# Designing a nanobody against a nucleotidyltransferase domain protein

The target is a nucleotidyltransferase domain protein from Betaproteobacteria.

Target sequence: MAWIDEAALCLTGKLPEGSRLIVFGSQARGDARLDSDVDLLVIEPEVSNRFAEMARISTLLGQKLIPADVVVLSAAAFERQKSIINTLAWRADREGSLHEFAA

Starting nanobody sequence: EVQLVESGGGLVQPGGSLTLSCAASGSTFSDYSMAWYRQAPGKKRELVAGILKTGSTIYMDSVKGRFTISRDNAKNSVYLQMNSLRAEDTAVYYCAALEDRGVFRMYWGQGTLVTVSS

This is the structural model for those sequences.
């Protein structure tokens, strides 16, 4: 999945320690379509302003190539929501490809 | 795991050229996406150019057309050809290797200093 490495290179050093990425939808299958589905879930340990963080990450990725829809959740929100059927977190947990930045 | 050693940094005049090299050892080089990052004094480290394990390349906008990243898998090496150098290119340049086996692991070299000055 070539674009996930590209995203990882762009985001290296730009996310809080302990952040995780889940790639899903058409991007998880690697077909790189310009579909409007959410493509990237970024899970950060703490998030004080989700919309500001989504904008920041989208800008970092948009400078390089990715017209991806990005959603940000705190780790606590992800853990709570992944047990709730048909939420984004639930779908990401079932269908997505998890990638973490190692310490 | 991989160990990375950069070379080729130095002092160069504006408009000049320099080639950075990065030699990798300790693992299968072709499994890694490679990149050059740089850190100028008082600035955060930033991506300069990447070359994915597929061969695809990415560049920050300010270096497109001036810098070229390349890799030689037989020599376990990645290169950064820097042309038309400017004072704002002055930085420590770091080679990096990205391993993705469900966990992104970055391996870093020690850095090589490039100074662009009259």
């Amino acid at each position: 999945m070539a674009w996930i490495d590209e995203a990882a290179l762009c985001l290296t050093g730009k996310l809080p320690e302990g952040s995780r990425l889940i790639v899903f939808g058409s991007q998880a299958r690697g077909d790189a379509r310009l579909d409007s589905d959410v493509d990237l879930l970024v899970i950060e340990p703490e998030v004080s302003n989700r919309f500001a963080e989504m904008a920041r990450i989208s800008t970092l990725l948009g400078q390089k190539l990715i017209p991806a829809d990005v959603v940000v959740l705190s780790a606590a929100a992800f853990e709570r929501q992944k047990s709730i059927i048909n939420t984004l977190a639930w779908r990401a947990d079932r269908e997505g490809s998890l990638h973490e930045f190692a310490a | 795991e991989v160990q990375l050693v950069e070379s080729g940094g130095g002092l160069v005049q504006p408009g000049g050229s320099l080639t950075l090299s990065c030699a990798a050892s300790g693992s299968t080089f072709s499994d890694y996406s490679m990149a050059w990052y740089r850190q100028a004094p008082g600035k955060k480290r930033e991506l300069v150019a990447g070359i994915l394990k597929t061969g695809s390349t990415i560049y920050m906008d300010s270096v497109k057309g001036r810098f070229t990243i390349s890799r030689d898998n037989a020599k376990n090496s990645v290169y950064l050809q820097m042309n038309s150098l400017r004072a704002e290119d002055t930085a420590v340049y770091y080679c990096a290797a990205l391993e993705d086996r469900g966990v992104f692991r970055m391996y870093w070299g020690q850095g090589t200093l490039v100074t662009v000055s009259s």

Every structure here is computed, and every outcome comes from comparing predicted interfaces rather than from measurement.

## p.Phe104Ile

What happens when Phe104, in the binder's CDR3 loop, becomes isoleucine? It touches target Ile4, Ala8, Leu21, His99, Glu100 and Phe101, and forms backbone-to-backbone hydrogen bonds with target Glu100 and Ala102.

The mutant is predicted to bind better and becomes the running best. Ile104 gives up target Ile4 and Leu21 but keeps the other contacts and the backbone bonds. A compact, β-branched side chain may suit this strand-like pairing, though the contacts alone do not explain the gain.

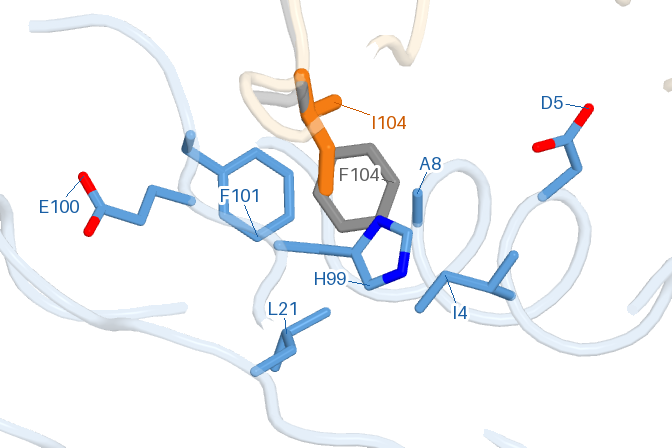
The p.Phe104Ile change, with the old side chain gray, the new one orange, and target residues including Ala8, His99 and Phe101 blue. Dashes in these pictures mark polar contacts in a single prediction; the text goes by what most predictions agree on, which may be fewer bonds.

## p.Gly102Ser and p.Val103Gly

What if CDR3 takes serine at 102 and glycine at 103? Binder Gly102 shares a backbone hydrogen bond with target Glu100, and binder Val103 rests against target Ala102.

Together the changes are predicted to diminish binding greatly, and both are dropped. No reliable pose emerges. The loop may need glycine's unusual backbone freedom at 102, or become too flexible with glycine at 103.

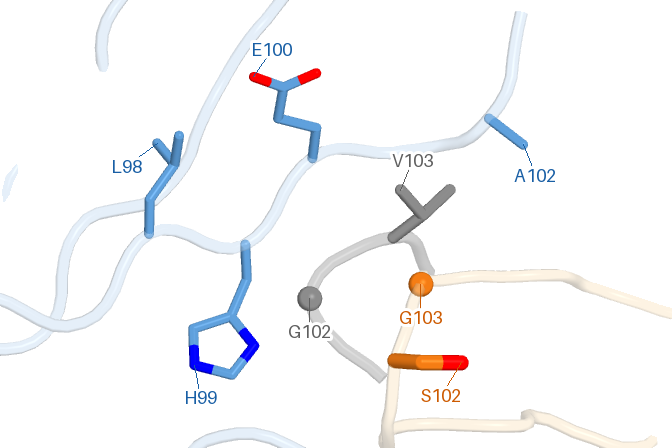
Changes p.Gly102Ser and p.Val103Gly, overlaid on the earlier pose near target Glu100 and Ala102.

## p.Leu98Arg and p.Val103Arg

How does the binder fare with arginine at both of these CDR3 positions? Its Leu98 lies against Asp5, Ala8 and Leu9 of the target helix, while its Val103 meets target Ala102.

It is predicted to bind far worse, so the running best stands. The complex is too uncertain to show new contacts. A long, charged side chain plausibly fits badly beside target Ala8 and Leu9, but either change could be responsible.

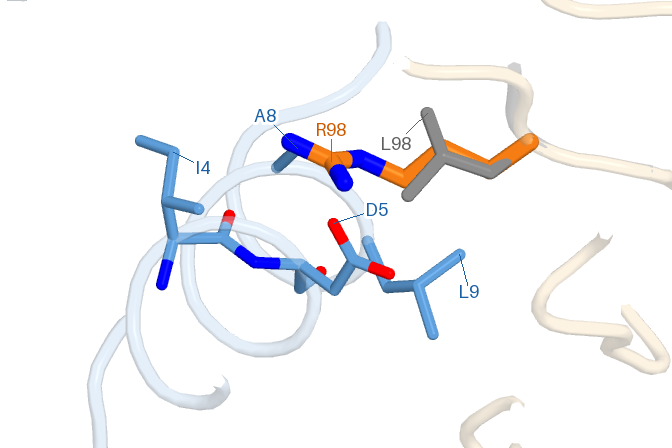
The p.Leu98Arg change, superimposed on the earlier pose beside target Asp5, Ala8 and Leu9.

## p.Asp100Arg and p.Ile104His

What comes of reversing the charge at CDR3 position 100 while putting histidine at 104? Binder Asp100 touches and hydrogen-bonds to target His99, near the similarly charged target Asp5. Binder Ile104 contacts target Ala8, His99, Glu100 and Phe101.

This pair is predicted to diminish binding sharply and is not kept. The binder cannot be placed with confidence. Arginine could in principle attract target Asp5, so its bulk, or the polarity of histidine in a largely hydrophobic site, may be the cost.

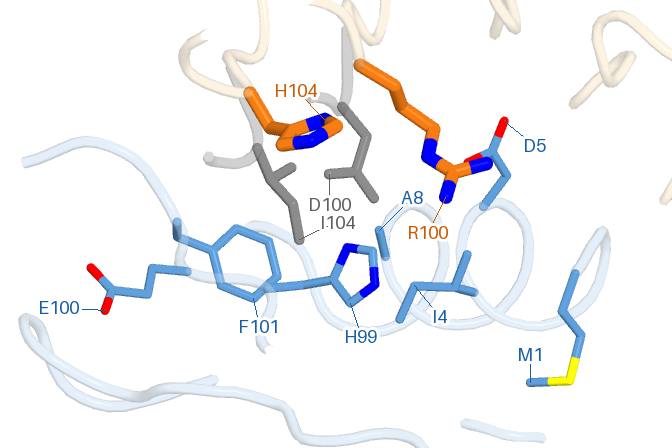
Changes p.Asp100Arg and p.Ile104His, overlaid on the earlier pose near target Asp5, Ala8 and His99.

## p.Ile58Asp and p.Ile104Leu

What if two binder isoleucines give way to aspartate and leucine? Ile58, in CDR2, leans on target Glu6 and Leu9, and binder Ile104 sits between target Ala8 and the target strand around His99.

The mutant is predicted to bind much worse, and both isoleucines stay. It has no dependable pose. Aspartate would remove a hydrophobic contact and could repel target Glu6, so the loss cannot be pinned on the milder switch to leucine.

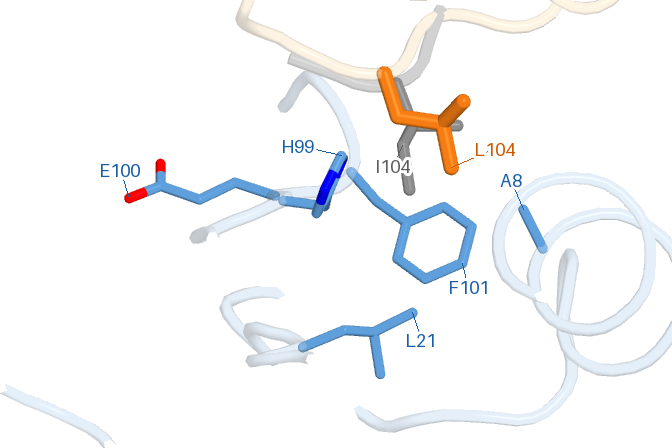
The p.Ile104Leu change, placed on the earlier pose among target Ala8, Leu21 and Phe101.

## p.Leu98Val and p.Gly102Ser

What follows from shortening binder Leu98 to valine and replacing binder Gly102 with serine? The leucine covers target Asp5, Ala8 and Leu9, and the glycine bonds to the backbone of target Glu100.

The combination is predicted to diminish binding substantially and is discarded. How it would dock is unclear. Valine may fall short of the helix, while a second poor result involving Ser102 suggests, without proving, a need for glycine.

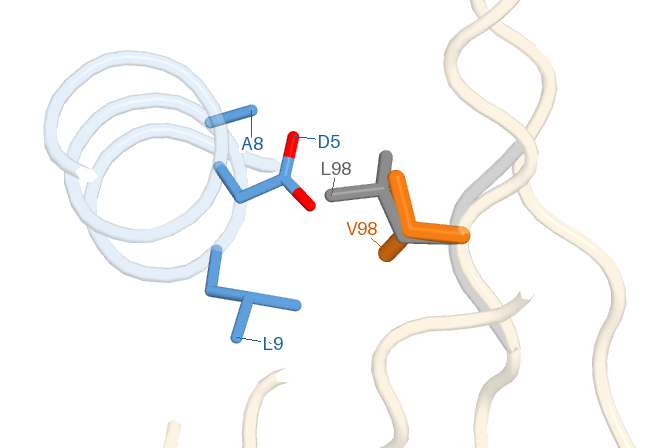
The p.Leu98Val change, overlaid on the earlier pose facing target Asp5, Ala8 and Leu9.

## p.Asp100Asn and p.Arg101Asp

How does CDR3 respond to asparagine at 100 and aspartate at 101? Binder Asp100 hydrogen-bonds to target His99 but lies close to the negative target Asp5. Binder Arg101 has no lasting target contact.

This mutant is predicted to bind better, and both changes join Ile104 in the running best. Asn100 hydrogen-bonds to both target Asp5 and His99, Asp101 makes no consistent contact, and binder Ser33 loses its packing against target Asp5. Trading charge repulsion for a hydrogen bond is the likely benefit, although neither change is tested alone.

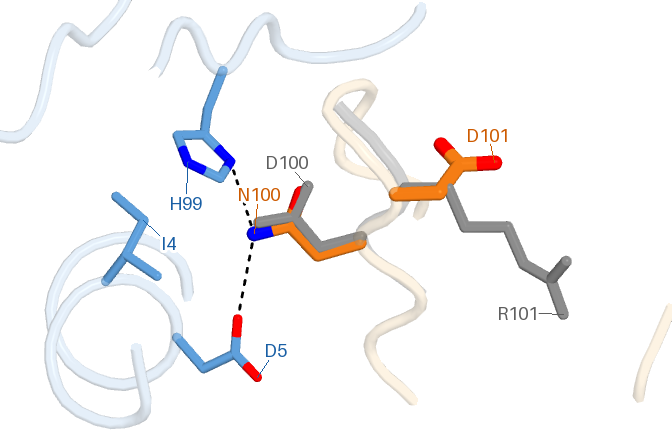
Changes p.Asp100Asn and p.Arg101Asp, with target Ile4, Asp5 and His99.

## p.Gly102Leu and p.Val103His

What do bulkier residues do at CDR3 positions 102 and 103? In the running best, Gly102 pairs with the backbone of target Glu100, and Val103 touches target Ala102.

They are predicted to diminish binding greatly, and neither is retained. Binder Leu102 only grazes target Leu98, His99 and Glu100, without glycine's backbone bond, and binder His103 just brushes target Glu100. Binder Ile104 also stops packing against target Glu100, while binder Ser33 and Met106 gain packing with target Asp5 and Leu9, respectively. The added bulk seems to loosen the loop from the target strand.

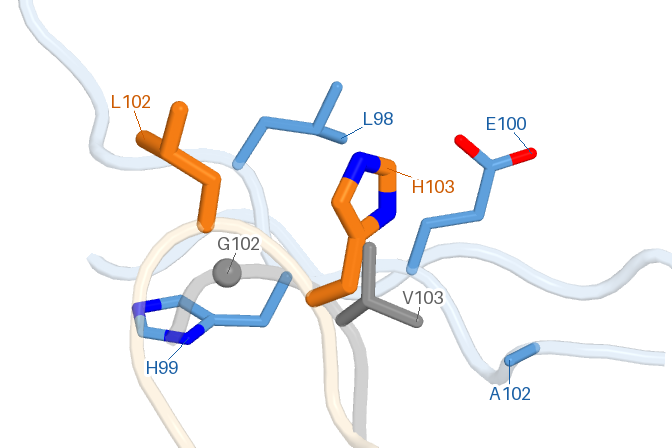
Changes p.Gly102Leu and p.Val103His, alongside target Leu98, His99, Glu100 and Ala102.

## p.Ile58Lys and p.Leu98Arg

What if positive charges face the target helix from both CDR2 and CDR3? Binder Ile58 contacts target Glu6 and Leu9, and binder Leu98 contacts target Asp5, Ala8 and Leu9.

With lysine and arginine there, the nanobody is predicted to bind far worse, leaving the running best as it is. No trustworthy arrangement is found. Despite the nearby acids, covering target Leu9 with hydrophobic side chains probably matters more than offering opposite charges.

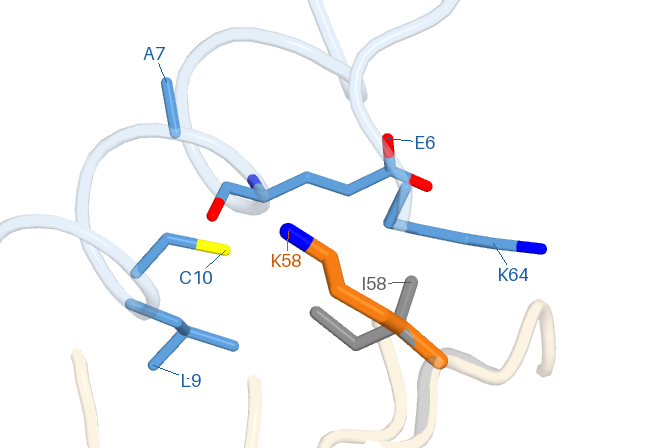
The p.Ile58Lys change, superimposed on the earlier pose near target Glu6, Leu9 and Lys64.

## p.Ala35Ser

What does an added hydroxyl do to binder Ala35, a CDR1 residue that touches target Leu9?

The mutant is predicted to bind about as well as the running best, which keeps its alanine. Ser35 still meets target Leu9, as binder Met106 now does too, while binder Ser33 loses its hydrogen bond to target Asp5. Serine is apparently small enough to fit the same space.

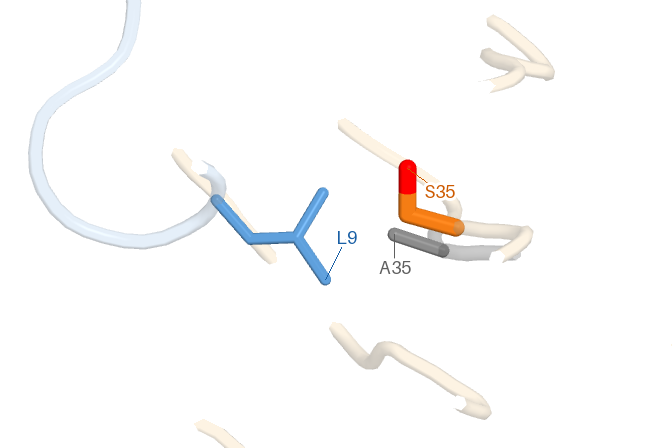
The p.Ala35Ser change next to target Leu9.

## p.Asn100Asp and p.Ile104Phe

What happens when these CDR3 positions return to their starting residues? Binder Asn100 hydrogen-bonds to target Asp5 and His99, and binder Ile104 lies against target Ala8, His99, Glu100 and Phe101.

The double reversal is predicted to diminish binding by a wide margin, so Asn100 and Ile104 remain. The pose shifts. Asp100 keeps the bond to target His99 but again brings negative charge near target Asp5, and Phe104 adds a contact with target Ile4. Renewed repulsion and the larger ring may both contribute.

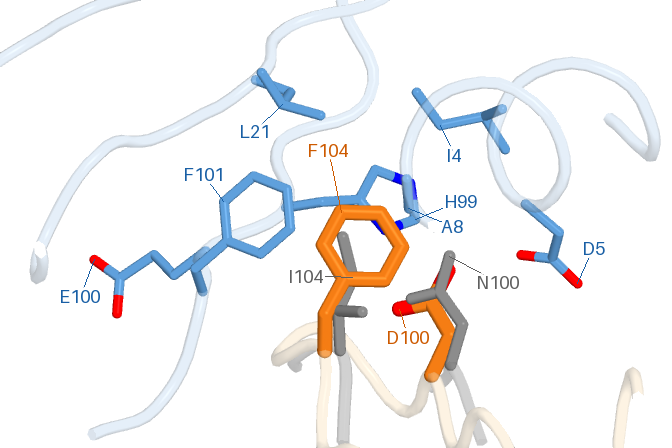
Changes p.Asn100Asp and p.Ile104Phe, with target Ile4, Asp5, His99 and Phe101.

## p.Glu99Leu and p.Asp101Arg

What is the effect of swapping two CDR3 acids for leucine and arginine? Neither Glu99 nor Asp101 of the binder touches the target consistently.

Predicted binding is essentially unchanged, and the pair is not adopted. The new residues form no stable contacts either. This tolerance of arginine at 101 hints that the earlier gain owes more to Asn100 than to Asp101.

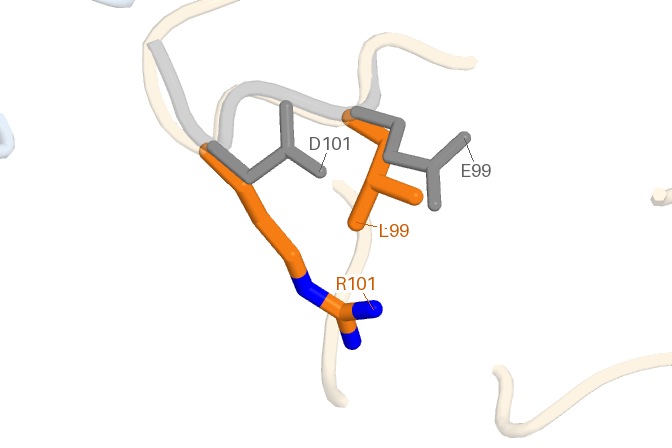
Changes p.Glu99Leu and p.Asp101Arg, with no target residue near enough to draw.

## p.Gly55Leu and p.Met106Leu

How does the binder do with leucine in place of Gly55 in CDR2 and Met106 in CDR3? The glycine has no regular target contact, and the methionine rests on target Thr12.

It is predicted to bind about the same, and the running best holds. Leu55 finds no steady partner, Leu106 keeps the contact with target Thr12, and binder Ser33 loses its hydrogen bond to target Asp5. Leucine appears to be a fair hydrophobic substitute for methionine here.

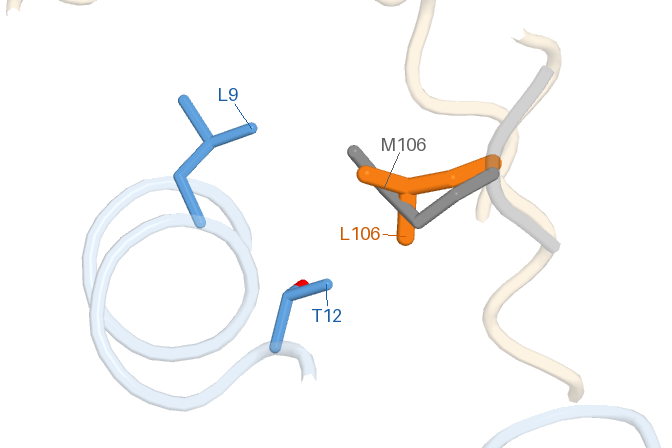
The p.Met106Leu change beside target Leu9 and Thr12.

## p.Glu99Arg and p.Met106Leu

What if leucine at 106 comes with arginine at CDR3 position 99? Binder Met106 touches target Thr12, whereas binder Glu99 has no persistent contact.

These changes are predicted to boost binding, and both enter the running best. Leu106 now reaches target Phe101 as well as Thr12, Arg99 makes no steady contact, and binder Ser33 again loses its bond to target Asp5. Since Leu106 brings no gain when paired with Leu55, Arg99 may help indirectly, by shaping the loop or complementing the target's acidic surface. Their contributions cannot be separated.

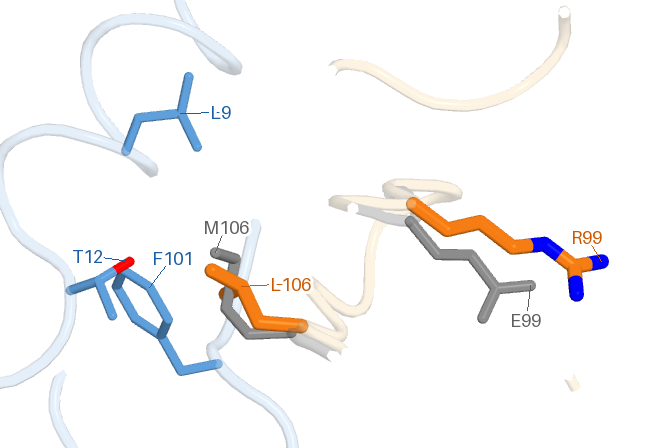
Changes p.Glu99Arg and p.Met106Leu, with target Leu9, Thr12 and Phe101.

## p.Tyr59Ser and p.Ile104Arg

What results from serine at CDR2 position 59 and arginine at CDR3 position 104? Binder Tyr59 only skims target Gln63 and Lys64. Binder Ile104 nestles among target Ala8, His99, Glu100 and Phe101.

The mutant is predicted to bind far worse and is set aside. Its placement on the target is uncertain. Burying a charge near target Ala8 and Phe101 is the likelier cause, though losing the tyrosine may also count.

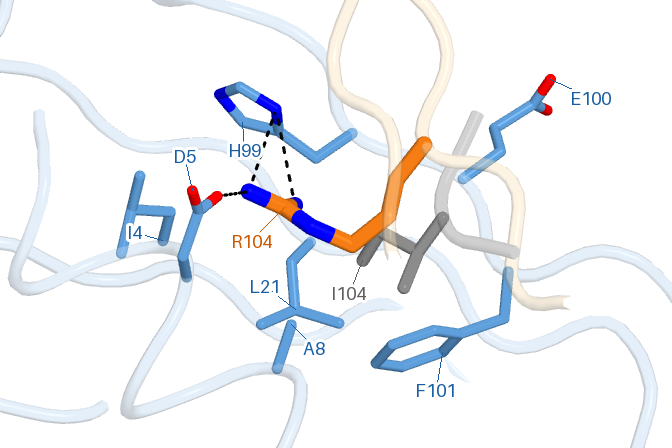
The p.Ile104Arg change, overlaid on the earlier pose among target Ala8, Leu21 and Phe101.

## p.Ser33Arg

What does arginine do in place of binder Ser33, a CDR1 residue now in only faint contact with target Asp5?

This single change is predicted to diminish binding greatly, so serine stays. Arg33 lies against target Asp5 and forms a salt bridge with it, but binder Leu52 loses contact with that aspartate, and binder Leu106 loses target Phe101. The large side chain may disturb the surrounding fit by more than the salt bridge repays.

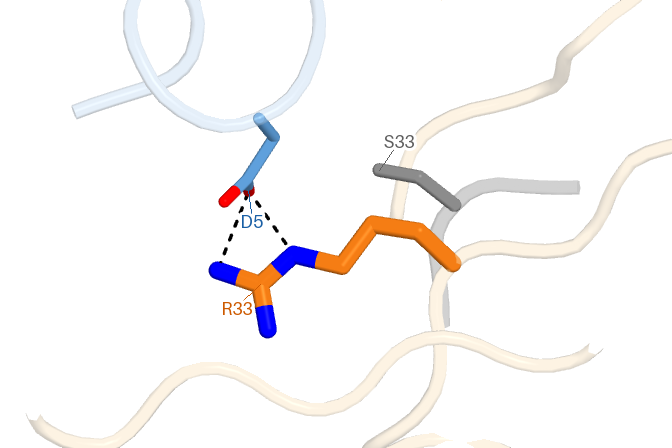
The p.Ser33Arg change beside target Asp5.

## The final design and what the predictions favor

The overall best carries p.Glu99Arg, p.Asp100Asn, p.Arg101Asp, p.Phe104Ile and p.Met106Leu. It is predicted to bind far better than the starting nanobody, and its interface is modelled with confidence.

Final sequence: EVQLVESGGGLVQPGGSLTLSCAASGSTFSDYSMAWYRQAPGKKRELVAGILKTGSTIYMDSVKGRFTISRDNAKNSVYLQMNSLRAEDTAVYYCAALRNDGVIRLYWGQGTLVTVSS

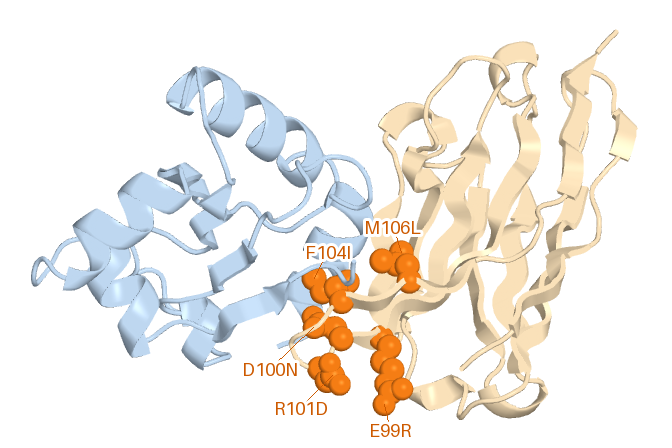
The whole final complex, with the target pale blue, the binder pale orange and side chains that differ from the start as orange spheres.

The predictions favor a binder that covers the target's first helix and pairs with its C-terminal strand. On the helix, target Leu9 is surrounded by binder Ala35, Leu47, Ile58 and Leu98, and binder Tyr37 hydrogen-bonds to its backbone. Hydrophobic side chains appear preferable at 58 and 98, while 35 accepts alanine or serine.

Along the strand, binder Gly102 and Ile104 supply the backbone bonds, with Val103 between them, and isoleucine is favored over phenylalanine at 104. Neutral, polar Asn100 links target Asp5 and His99. Binder Leu106, favored in combination with Arg99, spans target Thr12 and Phe101.

The predictions argue against arginine at binder position 33, even with its salt bridge. On the less certain evidence of paired changes, they also disfavor charges at 58 and 98, an acid at 100, replacement of Gly102 or Val103, and polar or charged side chains at 104. Although the site has several acids, the modelled target favors snug hydrophobic contacts and neutral hydrogen bonds over large positive side chains placed within the interface.